# Mutating a minibinder against cobaltochelatase subunit CobN

The target is cobaltochelatase subunit CobN from Gammaproteobacteria.

Target sequence, possibly a single domain: LHSGRNLFAFEADKVPTRAAYEAGAEAFGQLLESYRAEHQGRAPEKLAFSLWSSETMRHLGIVESQALHALGLRPRWDAGGRLLALDIVPAAELGRPRVDVVLQVTSVYRDQFDGFMRLLAEAIERL

Starting binder sequence: MSRRERKLREAIRIARALARKNASEEEQSNGMYYFDDDGKLKDADSDEEVDVDEEVEVEESLSGSIIELHFPGFQFFTIDLN

Predicted complex (target, then binder):
Amino acid sequence: LHSGRNLFAFEADKVPTRAAYEAGAEAFGQLLESYRAEHQGRAPEKLAFSLWSSETMRHLGIVESQALHALGLRPRWDAGGRLLALDIVPAAELGRPRVDVVLQVTSVYRDQFDGFMRLLAEAIERL
Amino acid sequence: MSRRERKLREAIRIARALARKNASEEEQSNGMYYFDDDGKLKDADSDEEVDVDEEVEVEESLSGSIIELHFPGFQFFTIDLN
């Protein structure tokens, strides 16, 4: 008789999705290309990202994925699409310096996406 | 000034600018920002300069290798990889 009473949670534990991670790669690549064109081929040293729960519920993690690409992190998902971990992309595979990141969040975002934030912190400890 | 201190100062400058900018916005949207060669903070989508308010007070806390910066209504997590 038990139902999926937590479906309302909008499946925050599946953010970023695989599609969002791929879209984030394209968006981040475009930023890098544009930045380098204006800065003698240099990559940015630091990027900041403002994150809002309503927006992330809409795009399912595209902006978060840009931050992950900047840091050189890759999601690992289970069969149901739940985020299990953020793995380190080795420097040889990444092919560029990692970019420092600043994330702006609200308490609402931190509460809703606490799983993502925790996995991110775990990955940074390993970097 | 050490590298760690310089990076923290940069992160605080970003946090101050974004806290000011986002405090007044009626419609909230994700954004991406970078420093140009002159040290000016730019909005990646519009390429317009974001004004930095040096007077906003910042409360720091350290959580592992991530430094948290706290403002009214916002929290900033700084990830400096060296």

Every structure here, and every rise, fall or lack of change in binding, is estimated by computation rather than measured.

## 1. What does E10K + D37Y + F74H do to the starting binder?

Computed binding goes down sharply. In the starting binder, helix residue E10 rests against target K46, loop residue D37 forms a salt bridge with target R42, and F74 in strand 3 lies against target W52, Q104 and T106. The variant cannot be placed reliably on the target, so losing the charge pair or the nonpolar ring is only a possible cause.

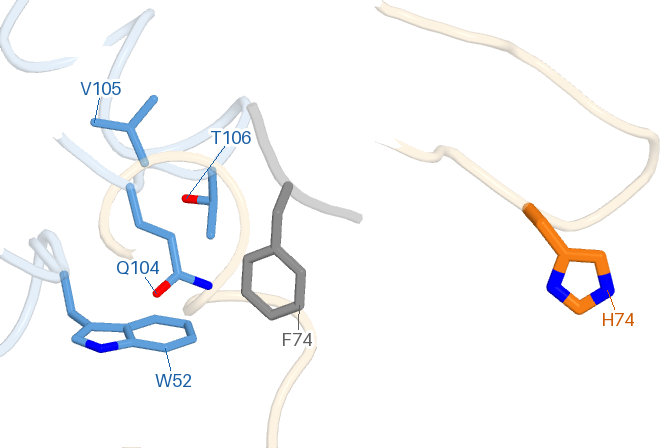
F74H overlaid on the earlier pose near target W52, Q104 and T106, with the old side chain gray, the new one orange and target residues blue. The close-ups each come from a single predicted structure, whose polar contacts are dashed; the text follows the consensus of the predictions, so the two can differ.

## 2. How does N22H + F76S fare?

It sends computed binding down, and the binder shifts. In the binder's helix, H22 still touches target W52 but lacks the hydrogen bond N22 made to target Q104. In strand 3, F76 covered target V102 and Q104, whereas the small S76 meets target A121. Both mutations loosen contact with Q104, and either could be responsible.

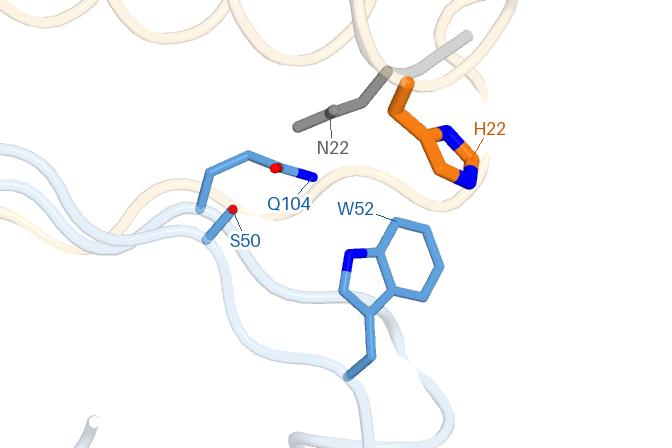
N22H beside target S50, W52 and Q104.

## 3. What follows from E10W + F35K + I79D?

Computed binding falls steeply, and no dependable pose emerges. Binder E10 lay against target K46, which loop residue F35 only grazed. I79, in strand 3, nestled among target L71, V101, L120 and I124. Burying a carboxylate among hydrocarbons is costly, which makes I79D a plausible but unproven cause.

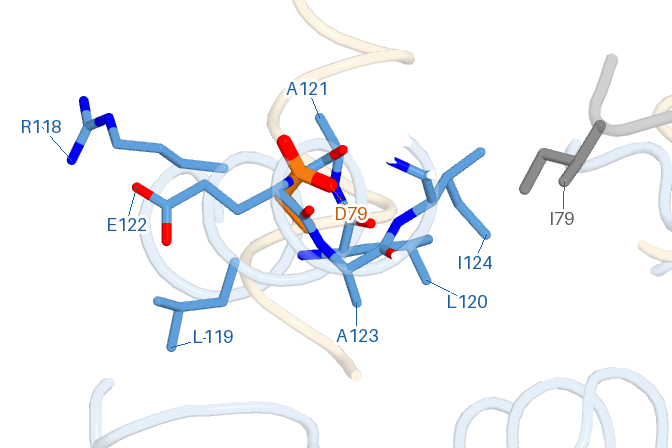
I79D overlaid on the earlier pose, with target L120, A121 and I124.

## 4. What is the effect of S65N + D80N?

Computed binding stays about level. Binder loop position 65 keeps its backbone hydrogen bond to target E125 but loses the side-chain one. N80, also in a loop, trades a salt bridge with target K46 for a hydrogen bond and removes a negative charge near target D100. These effects may cancel. The starting design remains the running best.

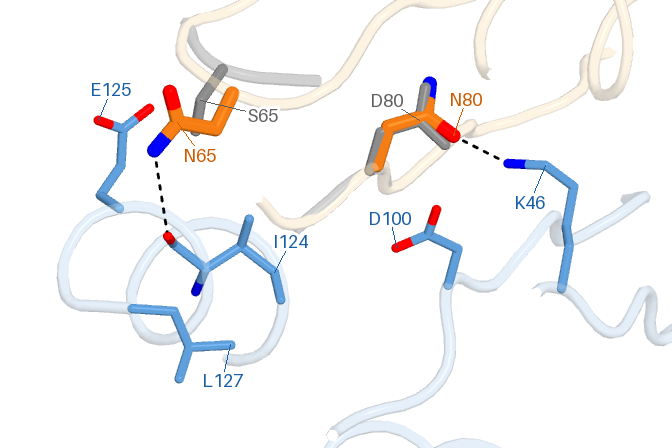
S65N + D80N with target K46, D100 and E125.

## 5. Where does L18I + Y33F + F76N take the design?

Computed binding goes far down, leaving the pose uncertain. Binder helix residue L18 only brushed target A48 and Q104, while loop residue Y33 leaned on A48 and paired with its backbone. Both substitutions are fairly conservative. Suspicion therefore falls on F76N, which replaces the ring over target V102 and Q104 with a small amide, though it is not tested alone.

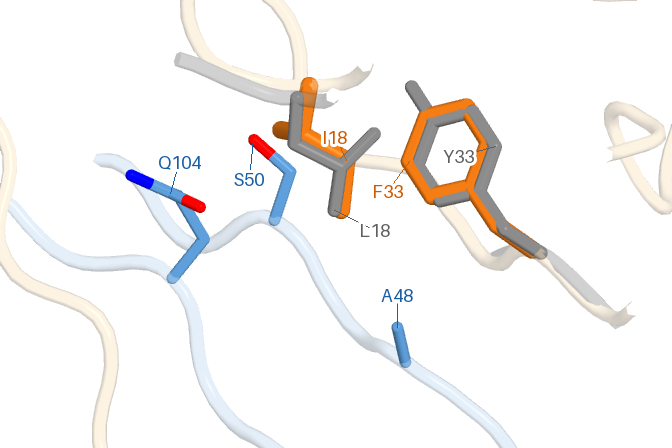
Y33F + L18I near target A48, S50 and Q104.

## 6. What happens with E10D + G31Q + D80Y?

A large drop in computed binding follows. Binder E10 and D80 both contacted target K46, and loop residue G31 hydrogen-bonded to target S50 through its backbone. Glycine permits close approaches and bends that glutamine may not, but without a trustworthy pose the cause stays open.

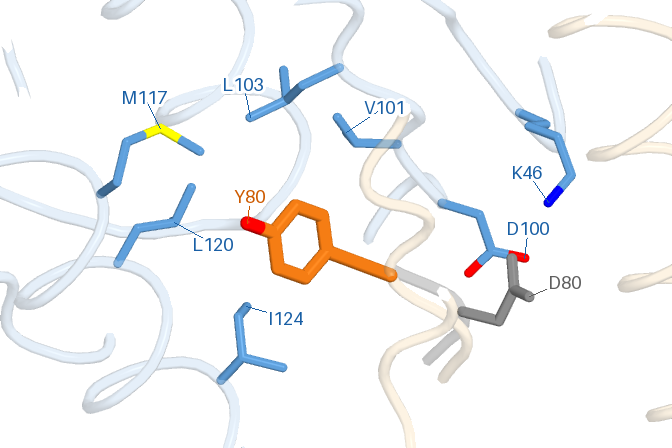
D80Y overlaid on the earlier pose, with target K46, D100 and V101.

## 7. How does the binder respond to S29G + E68Q + F76T?

Its computed binding goes down a long way, with no reliable placement. Binder S29 made a backbone hydrogen bond to target W52, and E68 in strand 2 paired with the charge of target R110. Glycine may loosen the loop, glutamine cannot form that salt bridge, and threonine offers target V102 and Q104 less surface than F76 did.

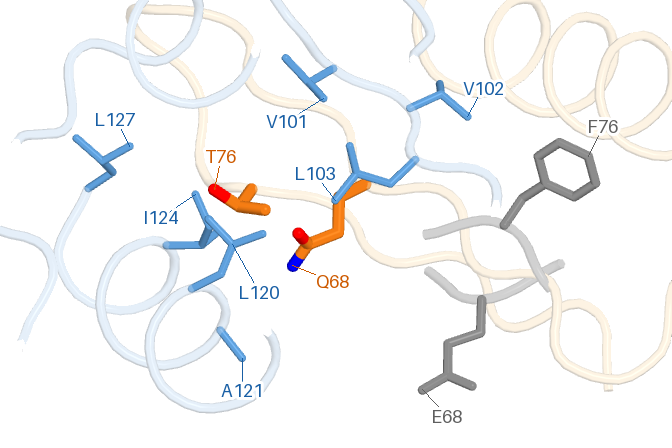
F76T + E68Q overlaid on the earlier pose, with target V102, L103, L120 and I124.

## 8. What comes of Q75E + F76H + D80N?

Computed binding goes down. In binder strand 3, E75 turns a hydrogen bond with target R110 into a salt bridge and touches target S107, but loses backbone pairing with target V105. H76 only skims target Q104, and N80 leaves target K46 for I124. The strand appears less well seated, which may outweigh the new charge pair.

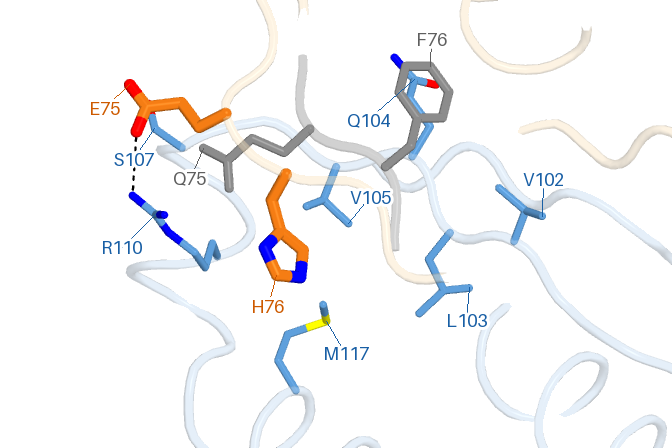
Q75E + F76H with target Q104, V105, S107 and R110.

## 9. How does A11Y + N22L + S29W compare with the running best?

Computed binding is lower. Binder helix residue Y11 reaches target V102 and Q104, and W29 adds contact with target E55 while keeping its backbone bond to target W52. However, L22 cannot form the side-chain hydrogen bond to Q104 and scarcely reaches W52, and binder K7 loses its salt bridge to target D100. The added bulk apparently fails to compensate.

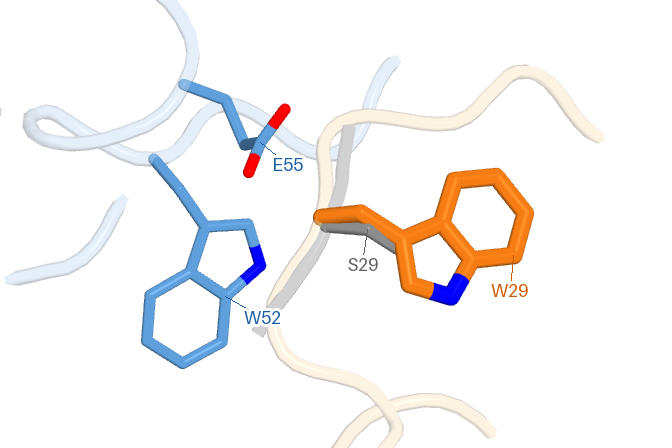
S29W beside target W52 and E55.

## 10. What does D37T + A44M do?

It brings computed binding down heavily and leaves the pose unresolved. Neutral threonine cannot replace the salt bridge from binder D37 to target R42. Methionine needs more room than binder loop residue A44, which lightly touched target L31. Lost attraction or crowding could explain the result.

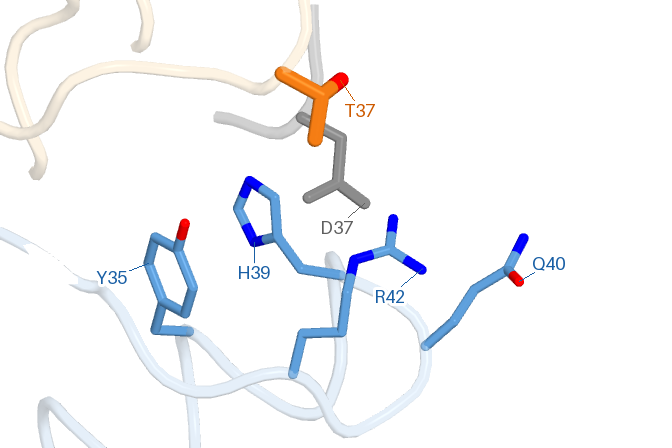
D37T near target Y35, H39, Q40 and R42.

## 11. What happens with M32P + Y34I + D80N?

Computed binding goes up sharply, and this variant becomes the running best. In the binder's loop, P32 keeps methionine's contacts with target L31 and F49 but gives up Q66, and I34 takes over the contact with target Y35. N80 hydrogen-bonds to target K46 in place of the salt bridge, with no like charge beside target D100.

Binder N22 and N30 gain hydrogen bonds to target S50, although binder K7 loses its salt bridge. Proline restricts the backbone and may hold the loop in a shape suited to pairing. D80N brought no clear gain alongside S65N, which points toward the other mutations without isolating either. All three are carried forward.

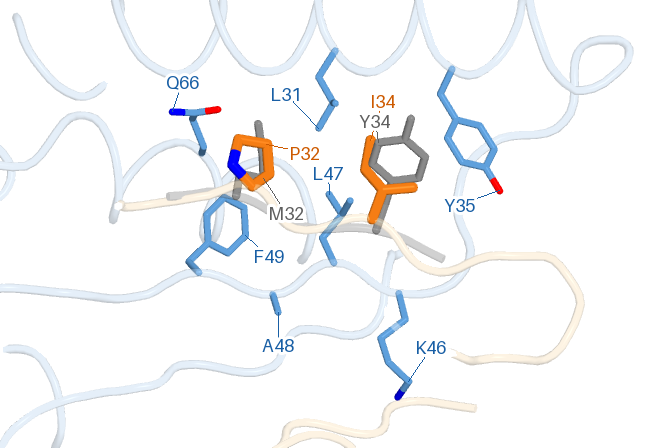
M32P + Y34I with target L31, Y35, F49 and Q66.

## 12. How does E10D + N30F + L62R fare?

Against the new running best, computed binding goes down. Binder F30 keeps the backbone pairing with target S50 but lies against target W52 and E55 instead of V63. D10 loses a faint contact with target K46, and loop position 62 still only grazes target E125. The ring may suit this loop poorly, though the contacts give no clear explanation.

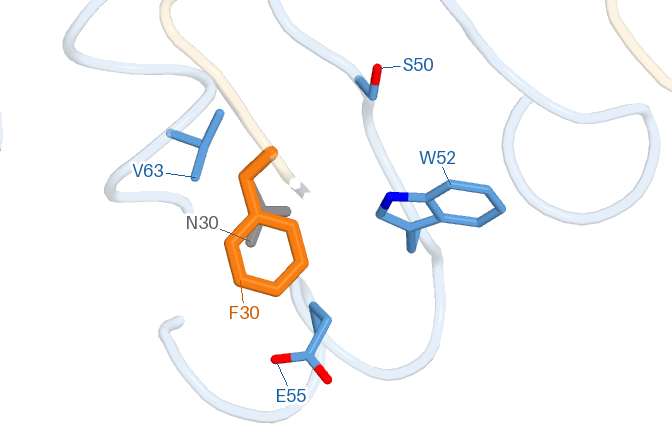
N30F among target S50, W52, E55 and V63.

## 13. What is the effect of S29N + F74L + F76H?

Computed binding drops greatly, and the variant has no credible pose. Binder S29 held target W52 through its backbone, which asparagine could in principle also do. F74 covered target W52, Q104 and T106, with F76 also against Q104. A nonaromatic leucine and a more polar histidine may cover this patch poorly.

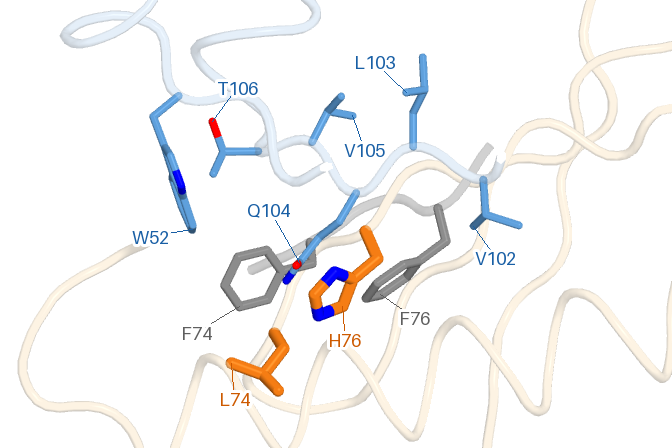
F76H + F74L near target W52, Q104 and T106.

## 14. What follows from Y33M + L62E?

This pair takes computed binding down. Binder M33 preserves backbone pairing with target A48 but loses the ring's packing against target A48 and F49. Nearby binder contacts with target S50 and W52 also disappear. E62 hardly touches target E125, though their like charges could contribute.

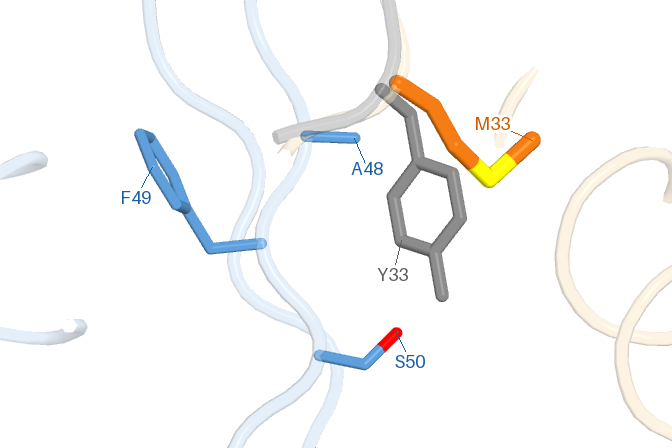
Y33M beside target A48, F49 and S50.

## 15. Where does Q28N + N30F + F35Q take the design?

Computed binding ends up far lower. Binder loop position 28 lets go of target W52, and position 30 of target S50 and V63. F35 spanned target K46, L47 and A48, whereas Q35 retains only K46. Much of the loop seems to peel away. N30F kept its backbone pairing in trial 12, so it may not cause this alone.

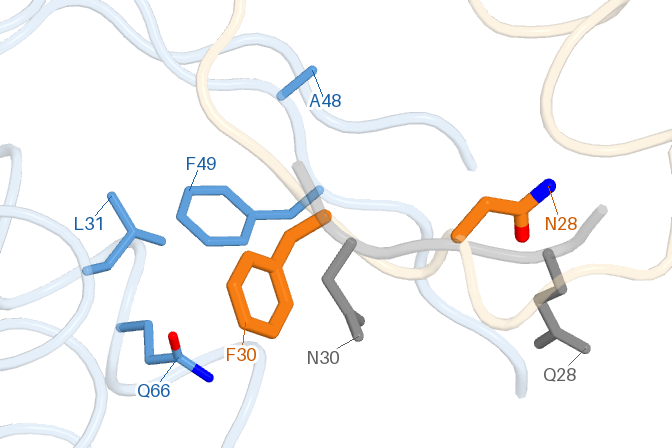
N30F + Q28N, with the old binder overlaid on the new pose, near target L31, A48, F49 and Q66.

## 16. How does the binder respond to E68K + F77I?

Computed binding is essentially unchanged, and neither mutation is kept. Binder K68 loses the salt bridge to target R110, suggesting that this pair is dispensable. In strand 3, I77 gives up target A121 but retains contact with target M117 and backbone pairing with target L103. A smaller hydrophobic side chain may be enough here.

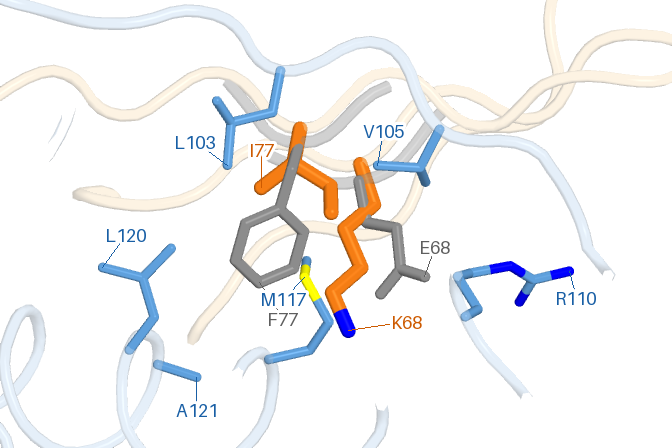
F77I + E68K with target L103, R110, M117 and A121.

## 17. What comes of V52E + S65K?

Computed binding goes up, and both mutations join the running best. Binder S65 only brushed target I124 and E125. The longer K65 lies against I124 and hydrogen-bonds to the backbone of target L127, a good match for lysine's hydrocarbon stem and polar tip. Binder loop position 52 has no lasting target contact before or after, so S65K is the likelier contributor, though an indirect effect of V52E remains possible.

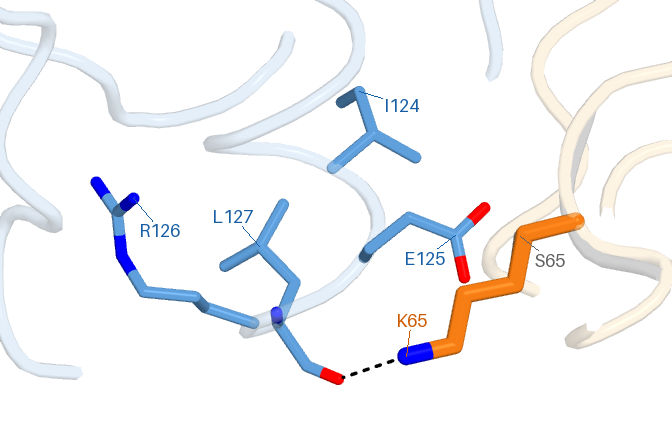
S65K beside target I124, E125, R126 and L127.

## 18. What does S61Y + K65W + I79M do?

Computed binding goes down steeply, and no pose can be trusted. Binder loop residue S61 hydrogen-bonded to target E125, K65 reached target I124 and L127, and I79 fitted against target L71 and I124. Bulky rings could crowd this region, and flexible methionine may fit less snugly than branched isoleucine.

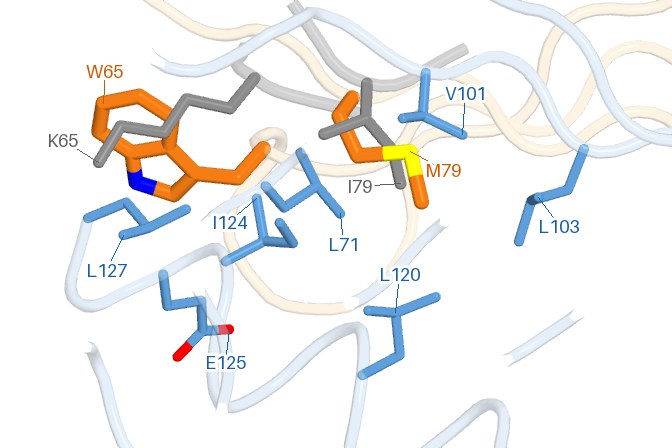
I79M + K65W with target L71, I124 and L127.

## 19. How does E59K + H70K + Q75E compare with the running best?

Computed binding holds roughly steady, so the running best stands. Binder position 59 in strand 1 stays off the target, and position 70 in strand 2 loses a marginal contact with target R110. E75 forms a salt bridge with R110, this time keeping backbone pairing with target V105. The charge pair seems to offer little over glutamine's hydrogen bond.

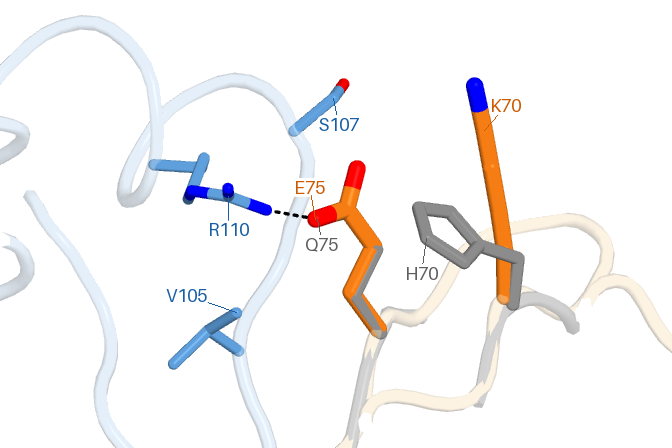
Q75E + H70K near target V105, S107 and R110.

## What this target wants from a binder

The overall best design comes from trial 17 and carries M32P + Y34I + V52E + S65K + D80N. Its computed binding is far above that of the start, and its interface is predicted with confidence.

Final binder sequence: MSRRERKLREAIRIARALARKNASEEEQSNGPYIFDDDGKLKDADSDEEVDEDEEVEVEESLSGKIIELHFPGFQFFTINLN

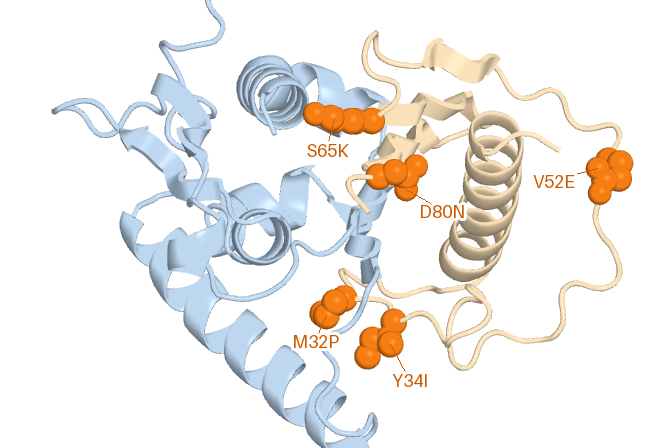
The whole final complex, with the target pale blue, the binder pale orange and side chains that differ from the start as orange spheres.

The predictions favor a binder that pairs its backbone with the target's strands: loop residues N30 and Y33 with target S50 and A48, and strand residues Q75, F77 and I79 with target V105, L103 and V101.

In the binder's loop, they favor compact, nonpolar P32 and I34 against target L31, followed or flanked by rings at 33 and 35. Along the binder's strand, they favor phenylalanines at 74 and 76 over target Q104, a hydrophobic residue at 77, and I79 and L81 against target L71. Favored polar contacts join binder N22 to target S50 and Q104, binder D37 to target R42, and binder K65 to the backbone of target L127.

The predictions disfavor polar replacements for binder F76, charge at 79, bulk at 30 or 31, and loss of the amide at 22. Salt bridges to target R110 appear optional. Because every trial combines mutations, these preferences for individual positions remain inferences.